# Molybdopterin synthase sulfur carrier subunit (Paragonimus): antibody interface notes

Target, the molybdopterin synthase sulfur carrier subunit from Paragonimus: MRELHQIKALFFGESKEIVGTSCGIIDLPAECTVRQLLDSIFDKFPKLLPLRGSLLLALDRKLIDLSDYTALYHLTSSSELAVLPPFSGG

Starting antibody Fv, VH then VL: VH: QVQLQESGPELVKPGASVKISCKASGYTSTDDNVSWVKQSNGKSLEWIGIIIIELGITNYNQKFKGKATLTVDQASSTAYMQLNSLTSEDSAVYYCVRNAGSKTSYMYWGQGTTLTVSS VL: DIVLTQSPSSIYASLGERVTLTCKASQDIGYYLNWFQQKPGKSPKTLIYRRSKSADGVPSRFSGGGSGQDYSLTISSLEFEDIGIYYCLQAYKAPLTFGGGTRLEIK

The two are predicted to dock like this:
Amino acid sequence: MRELHQIKALFFGESKEIVGTSCGIIDLPAECTVRQLLDSIFDKFPKLLPLRGSLLLALDRKLIDLSDYTALYHLTSSSELAVLPPFSGG
Amino acid sequence: QVQLQESGPELVKPGASVKISCKASGYTSTDDNVSWVKQSNGKSLEWIGIIIIELGITNYNQKFKGKATLTVDQASSTAYMQLNSLTSEDSAVYYCVRNAGSKTSYMYWGQGTTLTVSS
Amino acid sequence: DIVLTQSPSSIYASLGERVTLTCKASQDIGYYLNWFQQKPGKSPKTLIYRRSKSADGVPSRFSGGGSGQDYSLTISSLEFEDIGIYYCLQAYKAPLTFGGGTRLEIK
């Protein structure tokens, strides 16, 4: 059984408008796939679902390659996840 | 209202590098982003890339990887674009484009920087 | 990459005429279609964002719309100051892409 960490999520641009806050908490296992990251984000913040095809994610300020849903990432209690909208230029 | 002021060298030799700045005045936020756009021959528009000011995260159009480098000075809220190994193909007008204020989908355009790469 | 196809490439119209410009997206991009105007010798000015929302200070004669993957910009009554090139821009997915532009001129 994997333990869950409370991971800080940061919302920028339109994702911030949709969620209504600049910061949130997502429960994630210490090792998780891209699919698990996306599923957990949309479970917690379902209003973001229209952006699922175009969202970008950064883990600890590095963009995640979302094309490989099976890629595995390691999280610590100090990890932060940036949720970046499609680039609307504004 | 947000106003964007670009500055940088406008006439350069082939092989050189240039750095263009984009400074905002008026209301701004650290979660703003800055995109850069190339306009060739007064018509053709291409997105170069974007930088998220607060985190310094960049995303480049693949066509411009290695050509352009985007940076930011968070203290002054100034974005920069460096263009390397200049050729005549790089002669164009370059715009910075910034979201600002409370409207994250609303684009503000800089005045443009005309770059001429002379032989 | 998402392709935006603008038509027509040029419009010649009389003052007071209703003018409609179109932009077709190669895939569903939802509300993430913007219109901007570039007058001769000037930098671009955003007119419409999120398909139909007017930017601050944009005259009410400009409106955006569309259905499916077909987007439109309408000028309800053409004025002399409206001469220029109009571009659509999708902000749905990187790389951001532009239409080829529509040049608007007075007959």
């Amino acid at each position: 059984m994997r333990e869950l960490h409370q991971i800080k999520a940061l919302f920028f641009g339109e994702s911030k408008e949709i969620v209504g806050t600049s910061c949130g908490i997502i429960d994630l296992p210490a090792e998780c796939t891209v699919r698990q990251l996306l599923d957990s984000i949309f479970d917690k913040f379902p209003k973001l679902l229209p952006l699922r095809g175009s969202l970008l994610l950064a883990l600890d300020r590095k963009l995640i390659d979302l094309s490989d849903y099976t890629a595995l990432y390691h999280l610590t209690s100090s990890s932060e996840l940036a949720v970046l909208p499609p680039f609307s230029g504004g | 209202q947000v106003q964007l002021q670009e500055s940088g060298p406008e006439l350069v030799k082939p092989g050189a590098s240039v750095k263009i700045s984009c400074k905002a005045s008026g209301y701004t936020s650290t979660d703003d982003n800055v995109s850069w756009v190339k306009q060739s021959n007064g018509k053709s528009l291409e997105w170069i890339g974007i930088i998220i000011i607060e985190l310094g995260i960049t995303n480049y159009n693949q066509k411009f990887k290695g050509k352009a480098t985007l940076t930011v000075d968070q203290a002054s809220s100034t974005a920069y674009m460096q263009l390397n190994s200049l050729t005549s193909e790089d002669s164009a007008v370059y715009y910075c484009v910034r979201n600002a204020g409370s409207k994250t989908s609303y684009m503000y355009w800089g005045q443009g920087t005309t770059l001429t790469v002379s032989s | 990459d998402i392709v935006l196809t603008q038509s027509p490439s040029s419009i010649y119209a009389s003052l007071g005429e209703r003018v409609t410009l179109t932009c077709k997206a190669s895939q569903d991009i939802g509300y993430y279609l913007n219109w901007f105007q570039q007058k001769p010798g000037k930098s671009p000015k955003t007119l419409i964002y999120r398909r139909s929302k007017s930017a601050d200070g944009v005259p009410s004669r400009f409106s955006g719309g569309g259905s499916g993957q077909d987007y439109s910009l309408t000028i309800s009554s053409l004025e002399f100051e409206d001469i220029g090139i109009y571009y659509c821009l999708q902000a749905y997915k990187a790389p951001l892409t532009f239409g080829g532009g529509t040049r608007l001129e007075i007959k």

Residues were numbered sequentially along each chain, not by an antibody scheme. Every structure and every outcome below was a model's prediction; nothing here was measured at the bench.

## The site

The target is a small protein that carries sulfur on its C-terminal Gly-Gly tail, and the antibody sat beside that tail. Three target regions mattered in the starting model. The first was the loop just before the tail, where Phe87 lay against VH Ile50 and VL Ala91, Ala94 and Leu96. The second was a greasy patch formed by Phe12, Leu63 and Leu84, with Arg61 at its edge, covered by CDR-H2. The third was a charged helix, where target Glu14 paired with VL Arg50 and target Lys16 with VH Asp31.

Each mutant below was compared with the template, meaning the best design up to that point.

## The Phe87 loop and its neighbors

The first mutant carried two replacements: VH isoleucine 50 to leucine, in CDR-H2, and VL tyrosine 92 to phenylalanine, in CDR-L3. Ile50 had rested on target Phe87, and Tyr92 on target Ser54. The double variant was predicted to bind the target about as well as the template, which was kept. Leu50 still met Phe87 and Phe92 still met Ser54, while VH Leu55 added a contact with Arg61. Both replacements were conservative, one greasy side chain for another and one aromatic ring for another, which probably explains the small effect.

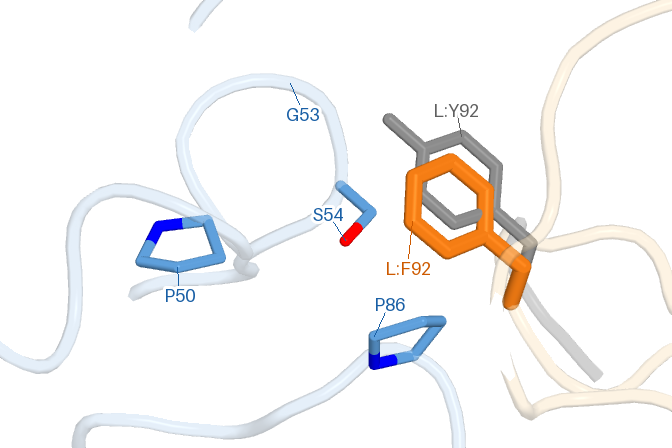
VL tyrosine 92 to phenylalanine, with target Pro50, Gly53, Ser54 and Pro86; the old side chain is gray, the new one orange and the target's residues blue. Throughout, dashed lines are the polar contacts of just the one model drawn; a bond that most other predictions lack is treated as absent in the text.

The next mutant changed VL alanine 91 to arginine, also in CDR-L3. Ala91 was a small residue lying against target Phe87 and Ser88. With this replacement, the predicted affinity for the target fell sharply, and the template stayed as it was. The model could not place Arg91 with any certainty. A long, charged side chain was probably too large for a spot that alanine had filled.

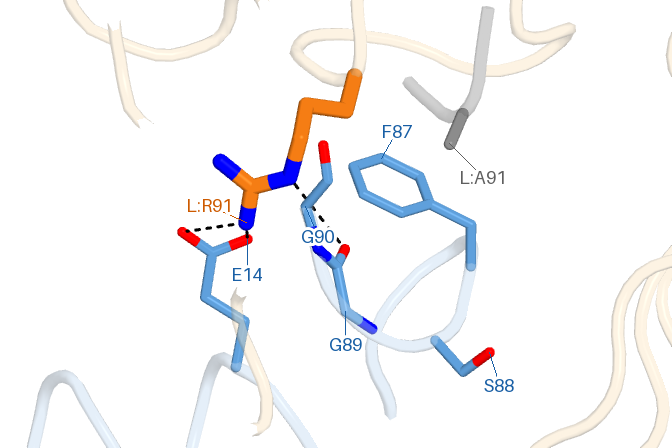
VL alanine 91 to arginine, with target Glu14, Phe87, Ser88, Gly89 and Gly90.

Another CDR-L3 mutant took VL leucine 96 to alanine. Leu96 had packed against target Phe87. For the binder carrying this replacement, the predicted association with the target was plainly favored over the template, so alanine 96 was carried forward. Ala96 kept its contact with Phe87 despite its smaller size. New hydrogen bonds to target Ser88 also appeared, from the side chain of VH Asn33 and from both the backbone and the side chain of VH Ser35. The shorter side chain may have given the two surfaces room to settle closer together around this loop.

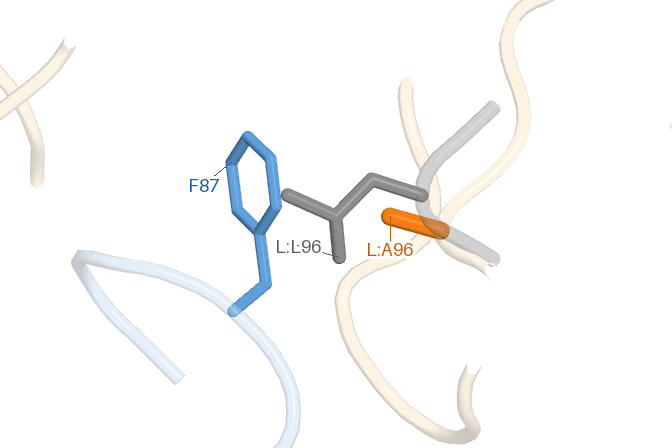
VL leucine 96 to alanine, with target Phe87.

## The CDR-H2 patch and the CDR-H3 loop

Attention then moved to VH position 57, in CDR-H2, with a replacement of isoleucine 57 by tryptophan. Ile57 had covered target Arg61, Leu63 and Leu84. The model output showed strongly impaired binding to the target, and the template was unchanged. No reliable position was predicted for Trp57. The bulky double ring was likely too big for the space isoleucine had occupied.

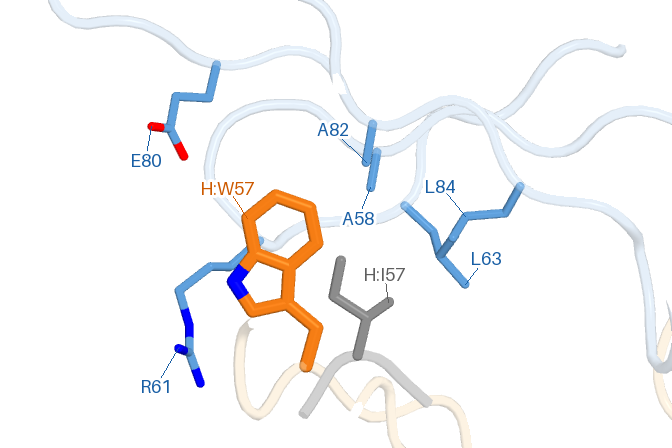
VH isoleucine 57 to tryptophan, with target Ala58, Arg61, Leu63, Glu80, Ala82 and Leu84.

In CDR-H3, a mutant replaced VH serine 102 with glycine. Ser102 had no lasting contact with the target. The change was predicted to leave the binder just as able to bind the target, and the template stayed in place. Gly102 came only fleetingly near target Glu17, and VH Val37 lost its contact with Phe87. Since the serine had made no steady contact, there was probably little to lose by trimming it.

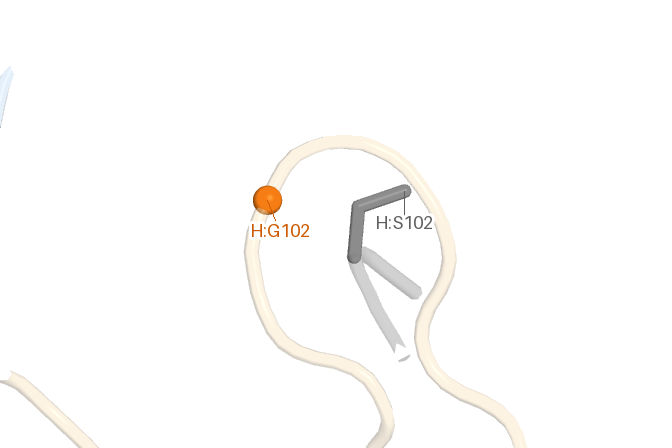
VH serine 102 to glycine, where no target residue lies close enough to be drawn.

Position 57 was tested again with isoleucine 57 to leucine, starting from the same contacts with target Arg61, Leu63 and Leu84. This version was predicted to bind the target more loosely, a plain loss, and was not carried forward. Leu57 held on to Leu63 only, and the hydrogen bonds from VH Asn33 and Ser35 to Ser88 disappeared. Leucine is as greasy as isoleucine and about the same size, so the difference probably lay in the shape of the side chain.

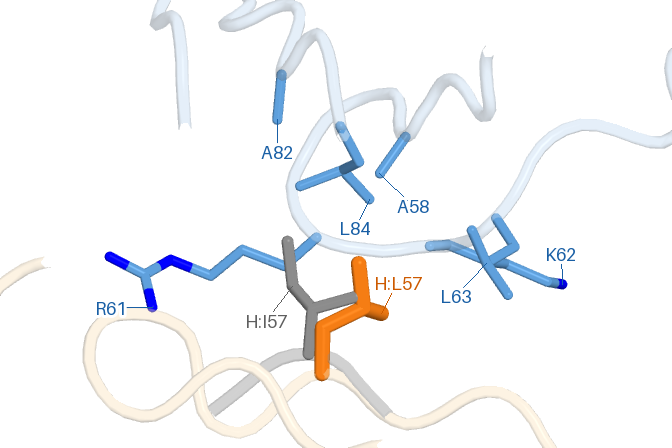
VH isoleucine 57 to leucine, with target Ala58, Arg61, Lys62, Leu63, Ala82 and Leu84.

At the base of CDR-H3, VH valine 97 was replaced with asparagine. The backbone of Val97 had hydrogen-bonded to target Ser88. The mutant was predicted to bind the target far worse, and the template remained. Asn97 made no steady contact. The Asn33 bond to Ser88 was lost too, along with the packing of VH Ser35 and Val37 on Phe87, while Ser102 gained a contact with Lys16. A polar side chain probably suited this greasy neighborhood poorly and disturbed the loop around it.

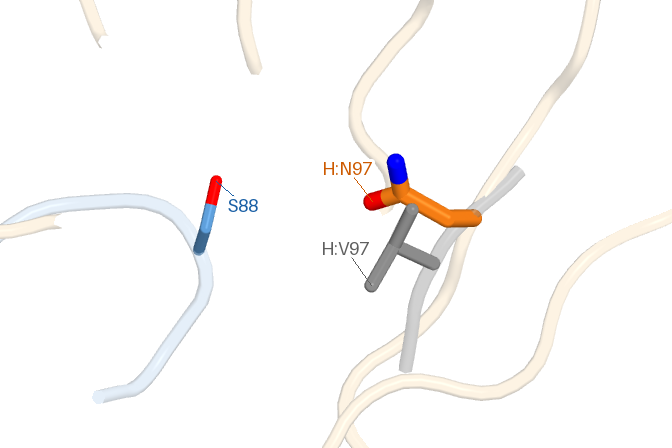
VH valine 97 to asparagine, with target Ser88.

A double mutant then joined VH isoleucine 57 to valine with VH serine 102 to glycine. Ile57 still touched Arg61, Leu63 and Leu84, and Ser102 still touched nothing steadily. Through this pair of replacements the predicted affinity for the target rose, a plain gain, and both were carried forward. Val57 kept all three contacts and added Ala58, while Gly102 again only brushed Glu17. Contacts from VH Val37 to Phe87 and from VH Leu55 to Leu10 were lost. Glycine 102 alone had left the prediction level on this same template, so the slimmer valine probably contributed, though it was not tested by itself.

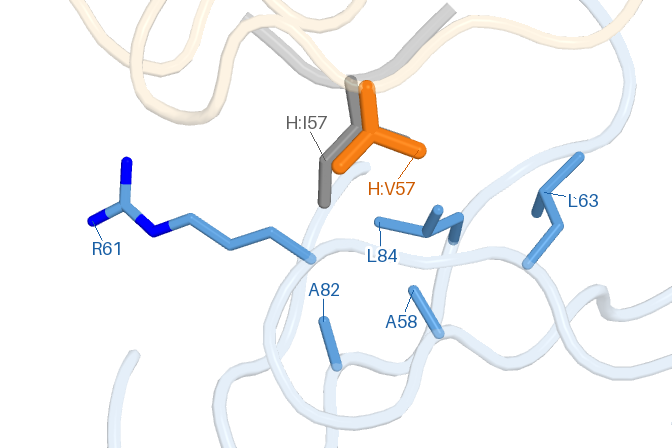
VH isoleucine 57 to valine, with target Ala58, Arg61, Leu63, Ala82 and Leu84.

## The floor of CDR-H2 and the edge facing Glu17

The next mutant paired VH isoleucine 52 to valine, in CDR-H2, with VH threonine 104 to histidine, in CDR-H3. Ile52 had packed on target Phe12 and Leu84. Thr104 had packed on Gly13 and Glu17 and hydrogen-bonded to Glu17 through both backbone and side chain. The association with the target was predicted to be strongly disfavored relative to the template, which stayed. Val52 kept Phe12 but lost Leu84, and His104 made no steady contact. VL Lys53 formed a new salt bridge with Glu17, yet VL Tyr32 lost its hydrogen bond to Glu14. The loss of the Thr104 contacts may have mattered most, but the two replacements were not separated.

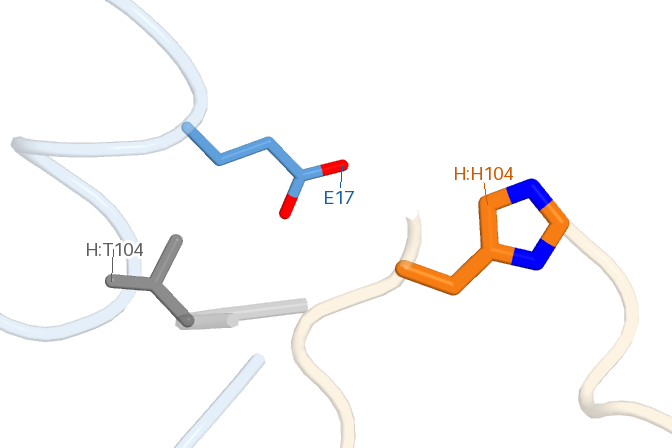
VH threonine 104 to histidine, with target Glu17 and the old binder laid onto the new pose.

Two CDR-H2 replacements followed together: VH leucine 55 to phenylalanine and VH valine 57 to leucine. Leu55 had packed on target Phe12, and Val57 on Ala58, Arg61, Leu63 and Leu84. Model output for the pair indicated severely impaired binding to the target, and neither was kept. Neither new side chain could be placed with confidence. Both were larger than the ones they replaced, so crowding was a likely cause, but the share of each remained unknown.

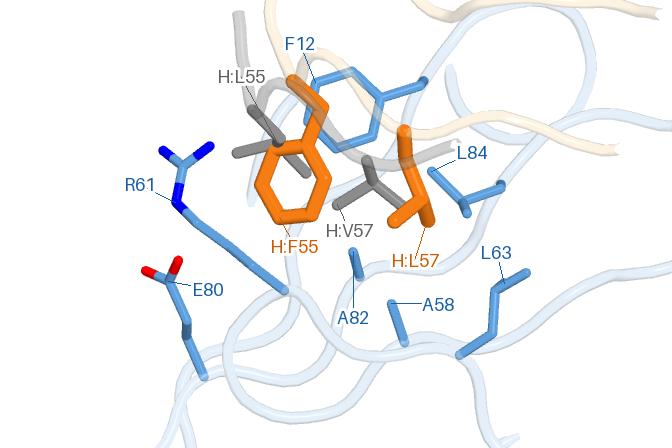
VH leucine 55 to phenylalanine and valine 57 to leucine, with target Phe12, Ala58, Arg61, Leu63, Glu80, Ala82 and Leu84.

Another double mutant changed VH valine 34 to asparagine, in CDR-H1, and VH isoleucine 52 to leucine. Val34 had made only slight contact with target Ser88, while Ile52 packed on Phe12 and Leu84. The pair was predicted to leave the binder less able to bind the target, a plain loss, and the template held. The whole binding pose moved. Leu52 kept only Phe12, Asn34 touched nothing steadily, and VH Ser35 lost its contacts with Phe87 and Ser88. New contacts, from VH Asp31 to the backbone of Gly13 and from VL Tyr32 to Pro86, did not make up for this in the prediction. A polar residue in place of valine 34 may have been unwelcome, but leucine 52 could equally have been responsible.

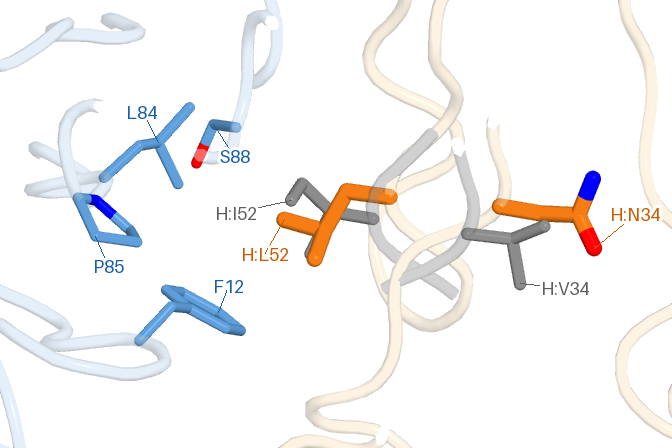
VH isoleucine 52 to leucine and valine 34 to asparagine, with target Phe12, Leu84, Pro85 and Ser88.

## The acidic helix

In CDR-L2, a mutant replaced VL arginine 50 with lysine. Arg50 had packed on target Glu14 and formed salt bridges with both Glu14 and Glu17. This version was predicted to bind the target more tightly, a plain gain, and lysine 50 joined the template. Lys50 kept the salt bridge with Glu14 but not the one with Glu17. VL Lys93 gained a contact with Ser54 and VL Ala94 one with Pro86, while VH Val57 lost Leu84 and VH Asn59 lost Leu56. Lysine preserved the positive charge needed opposite Glu14, but the contacts did not clearly explain why it did better than arginine.

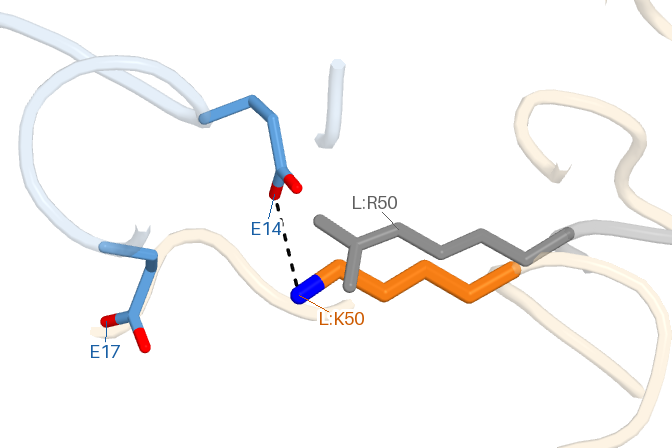
VL arginine 50 to lysine, with target Glu14 and Glu17.

## CDR-H2 position 57 and the tip of CDR-H3

On this template, VH valine 57 was changed to isoleucine. Val57 now packed on target Ala58, Arg61 and Leu63. The mutant was predicted to bind the target far worse, and valine was retained. Ile57 exchanged Leu63 for Leu84, VH Leu55 gained Leu10, VH Asn33 lost its backbone hydrogen bond to Ser88, and VH Thr104 no longer packed on Glu17. Even the small added bulk of isoleucine seemed to fit less well here.

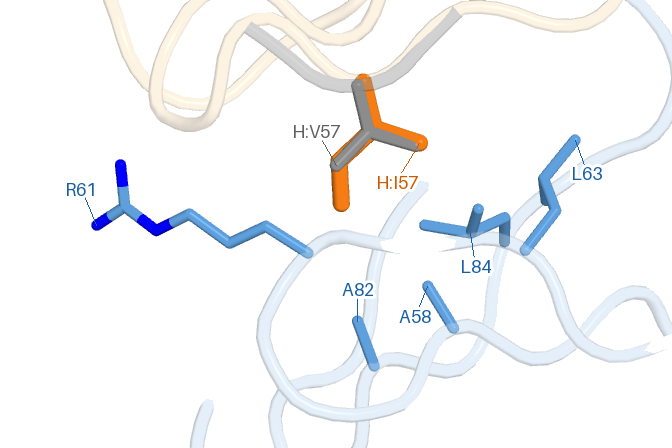
VH valine 57 to isoleucine, with target Ala58, Arg61, Leu63, Ala82 and Leu84.

In CDR-H3, VH glycine 101 was replaced with leucine. Gly101 had made no steady contact with the target. With leucine there, the predicted affinity for the target dropped steeply, and the template stayed. Leu101 merely grazed Lys16, and the backbone bond from VH Asn33 to Ser88 was lost. These contacts explained little of so large a drop; a bulky side chain may simply have been hard for the loop to accommodate.

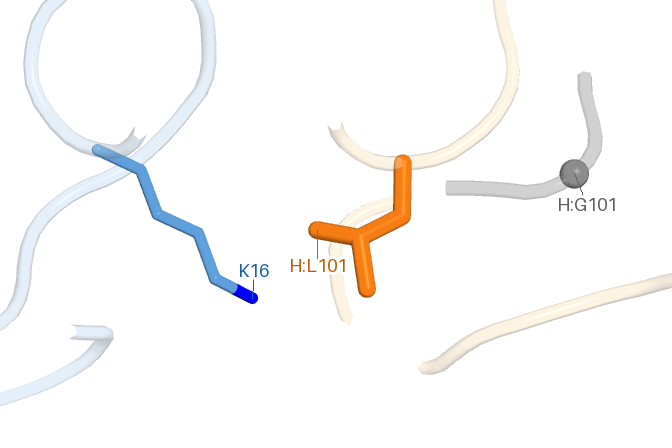
VH glycine 101 to leucine, with target Lys16 and the old binder laid onto the new pose.

Nearby, VH threonine 104 was changed to arginine. Thr104 had hydrogen-bonded to target Glu17 and packed against it. The association with the target was predicted to be heavily disfavored relative to the template, which was kept. Arg104 made no steady contact, and the Asn33 backbone bond to Ser88 was lost again. Opposite charge alone did not secure a partner in Glu17; the much larger side chain probably did not fit where threonine had.

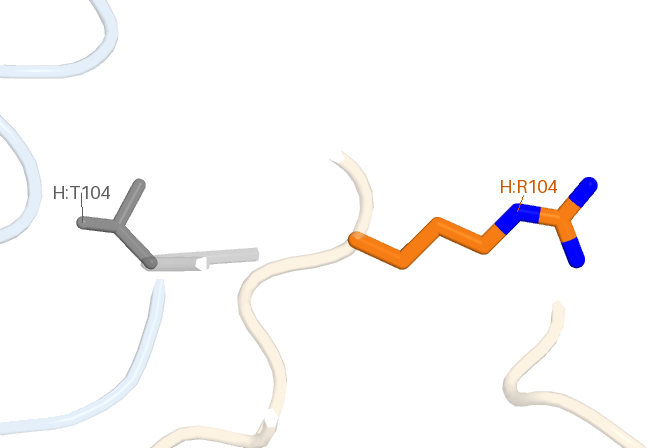
VH threonine 104 to arginine, with the old binder laid onto the new pose and no target residue close enough to be drawn.

## The final design

The best design carried four replacements: VH isoleucine 57 to valine, VH serine 102 to glycine, VL arginine 50 to lysine and VL leucine 96 to alanine. It was predicted to bind far better than the starting antibody, with a confidently modelled interface.

Final antibody Fv, VH then VL: VH: QVQLQESGPELVKPGASVKISCKASGYTSTDDNVSWVKQSNGKSLEWIGIIIIELGVTNYNQKFKGKATLTVDQASSTAYMQLNSLTSEDSAVYYCVRNAGGKTSYMYWGQGTTLTVSS VL: DIVLTQSPSSIYASLGERVTLTCKASQDIGYYLNWFQQKPGKSPKTLIYKRSKSADGVPSRFSGGGSGQDYSLTISSLEFEDIGIYYCLQAYKAPATFGGGTRLEIK

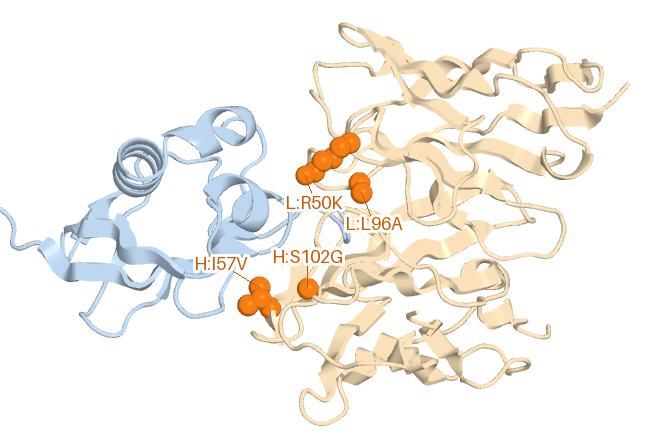
The whole final complex, with the target in pale blue, the binder in pale orange and the side chains that differ from the start as orange spheres.

## What this target wants from a binder

The predictions favored a close, mostly greasy fit around target Phe87, with small side chains from VL. Alanine did well at VL 96, and arginine at VL 91 did badly. Next to it, Ser88 was met by hydrogen bonds from VH Ser35 and the backbones of VH Asn33 and Val97. Asparagine at VH 97 was best avoided.

Over the patch of Ala58, Arg61 and Leu63, VH 57 called for a compact, branched side chain. Valine was favored, isoleucine was weaker, and leucine and tryptophan also lost ground, although one of the leucine tests included a second replacement. Greasy residues at VH 52 and 55 covered Phe12. Changes there coincided with losses, but always alongside another replacement, so the preference for the original isoleucine and leucine remained tentative.

On the acidic helix, a positive charge at VL 50 suited Glu14, with lysine favored over arginine. VH Asp31 answered Lys16 but was never varied. Threonine at VH 104 suited Glu17 better than arginine and, in a paired test, better than histidine. In the same loop, glycine at VH 101 was best left alone, while VH 102 accepted glycine readily. Overall, the predictions favored small, well-fitted side chains over added bulk or charge.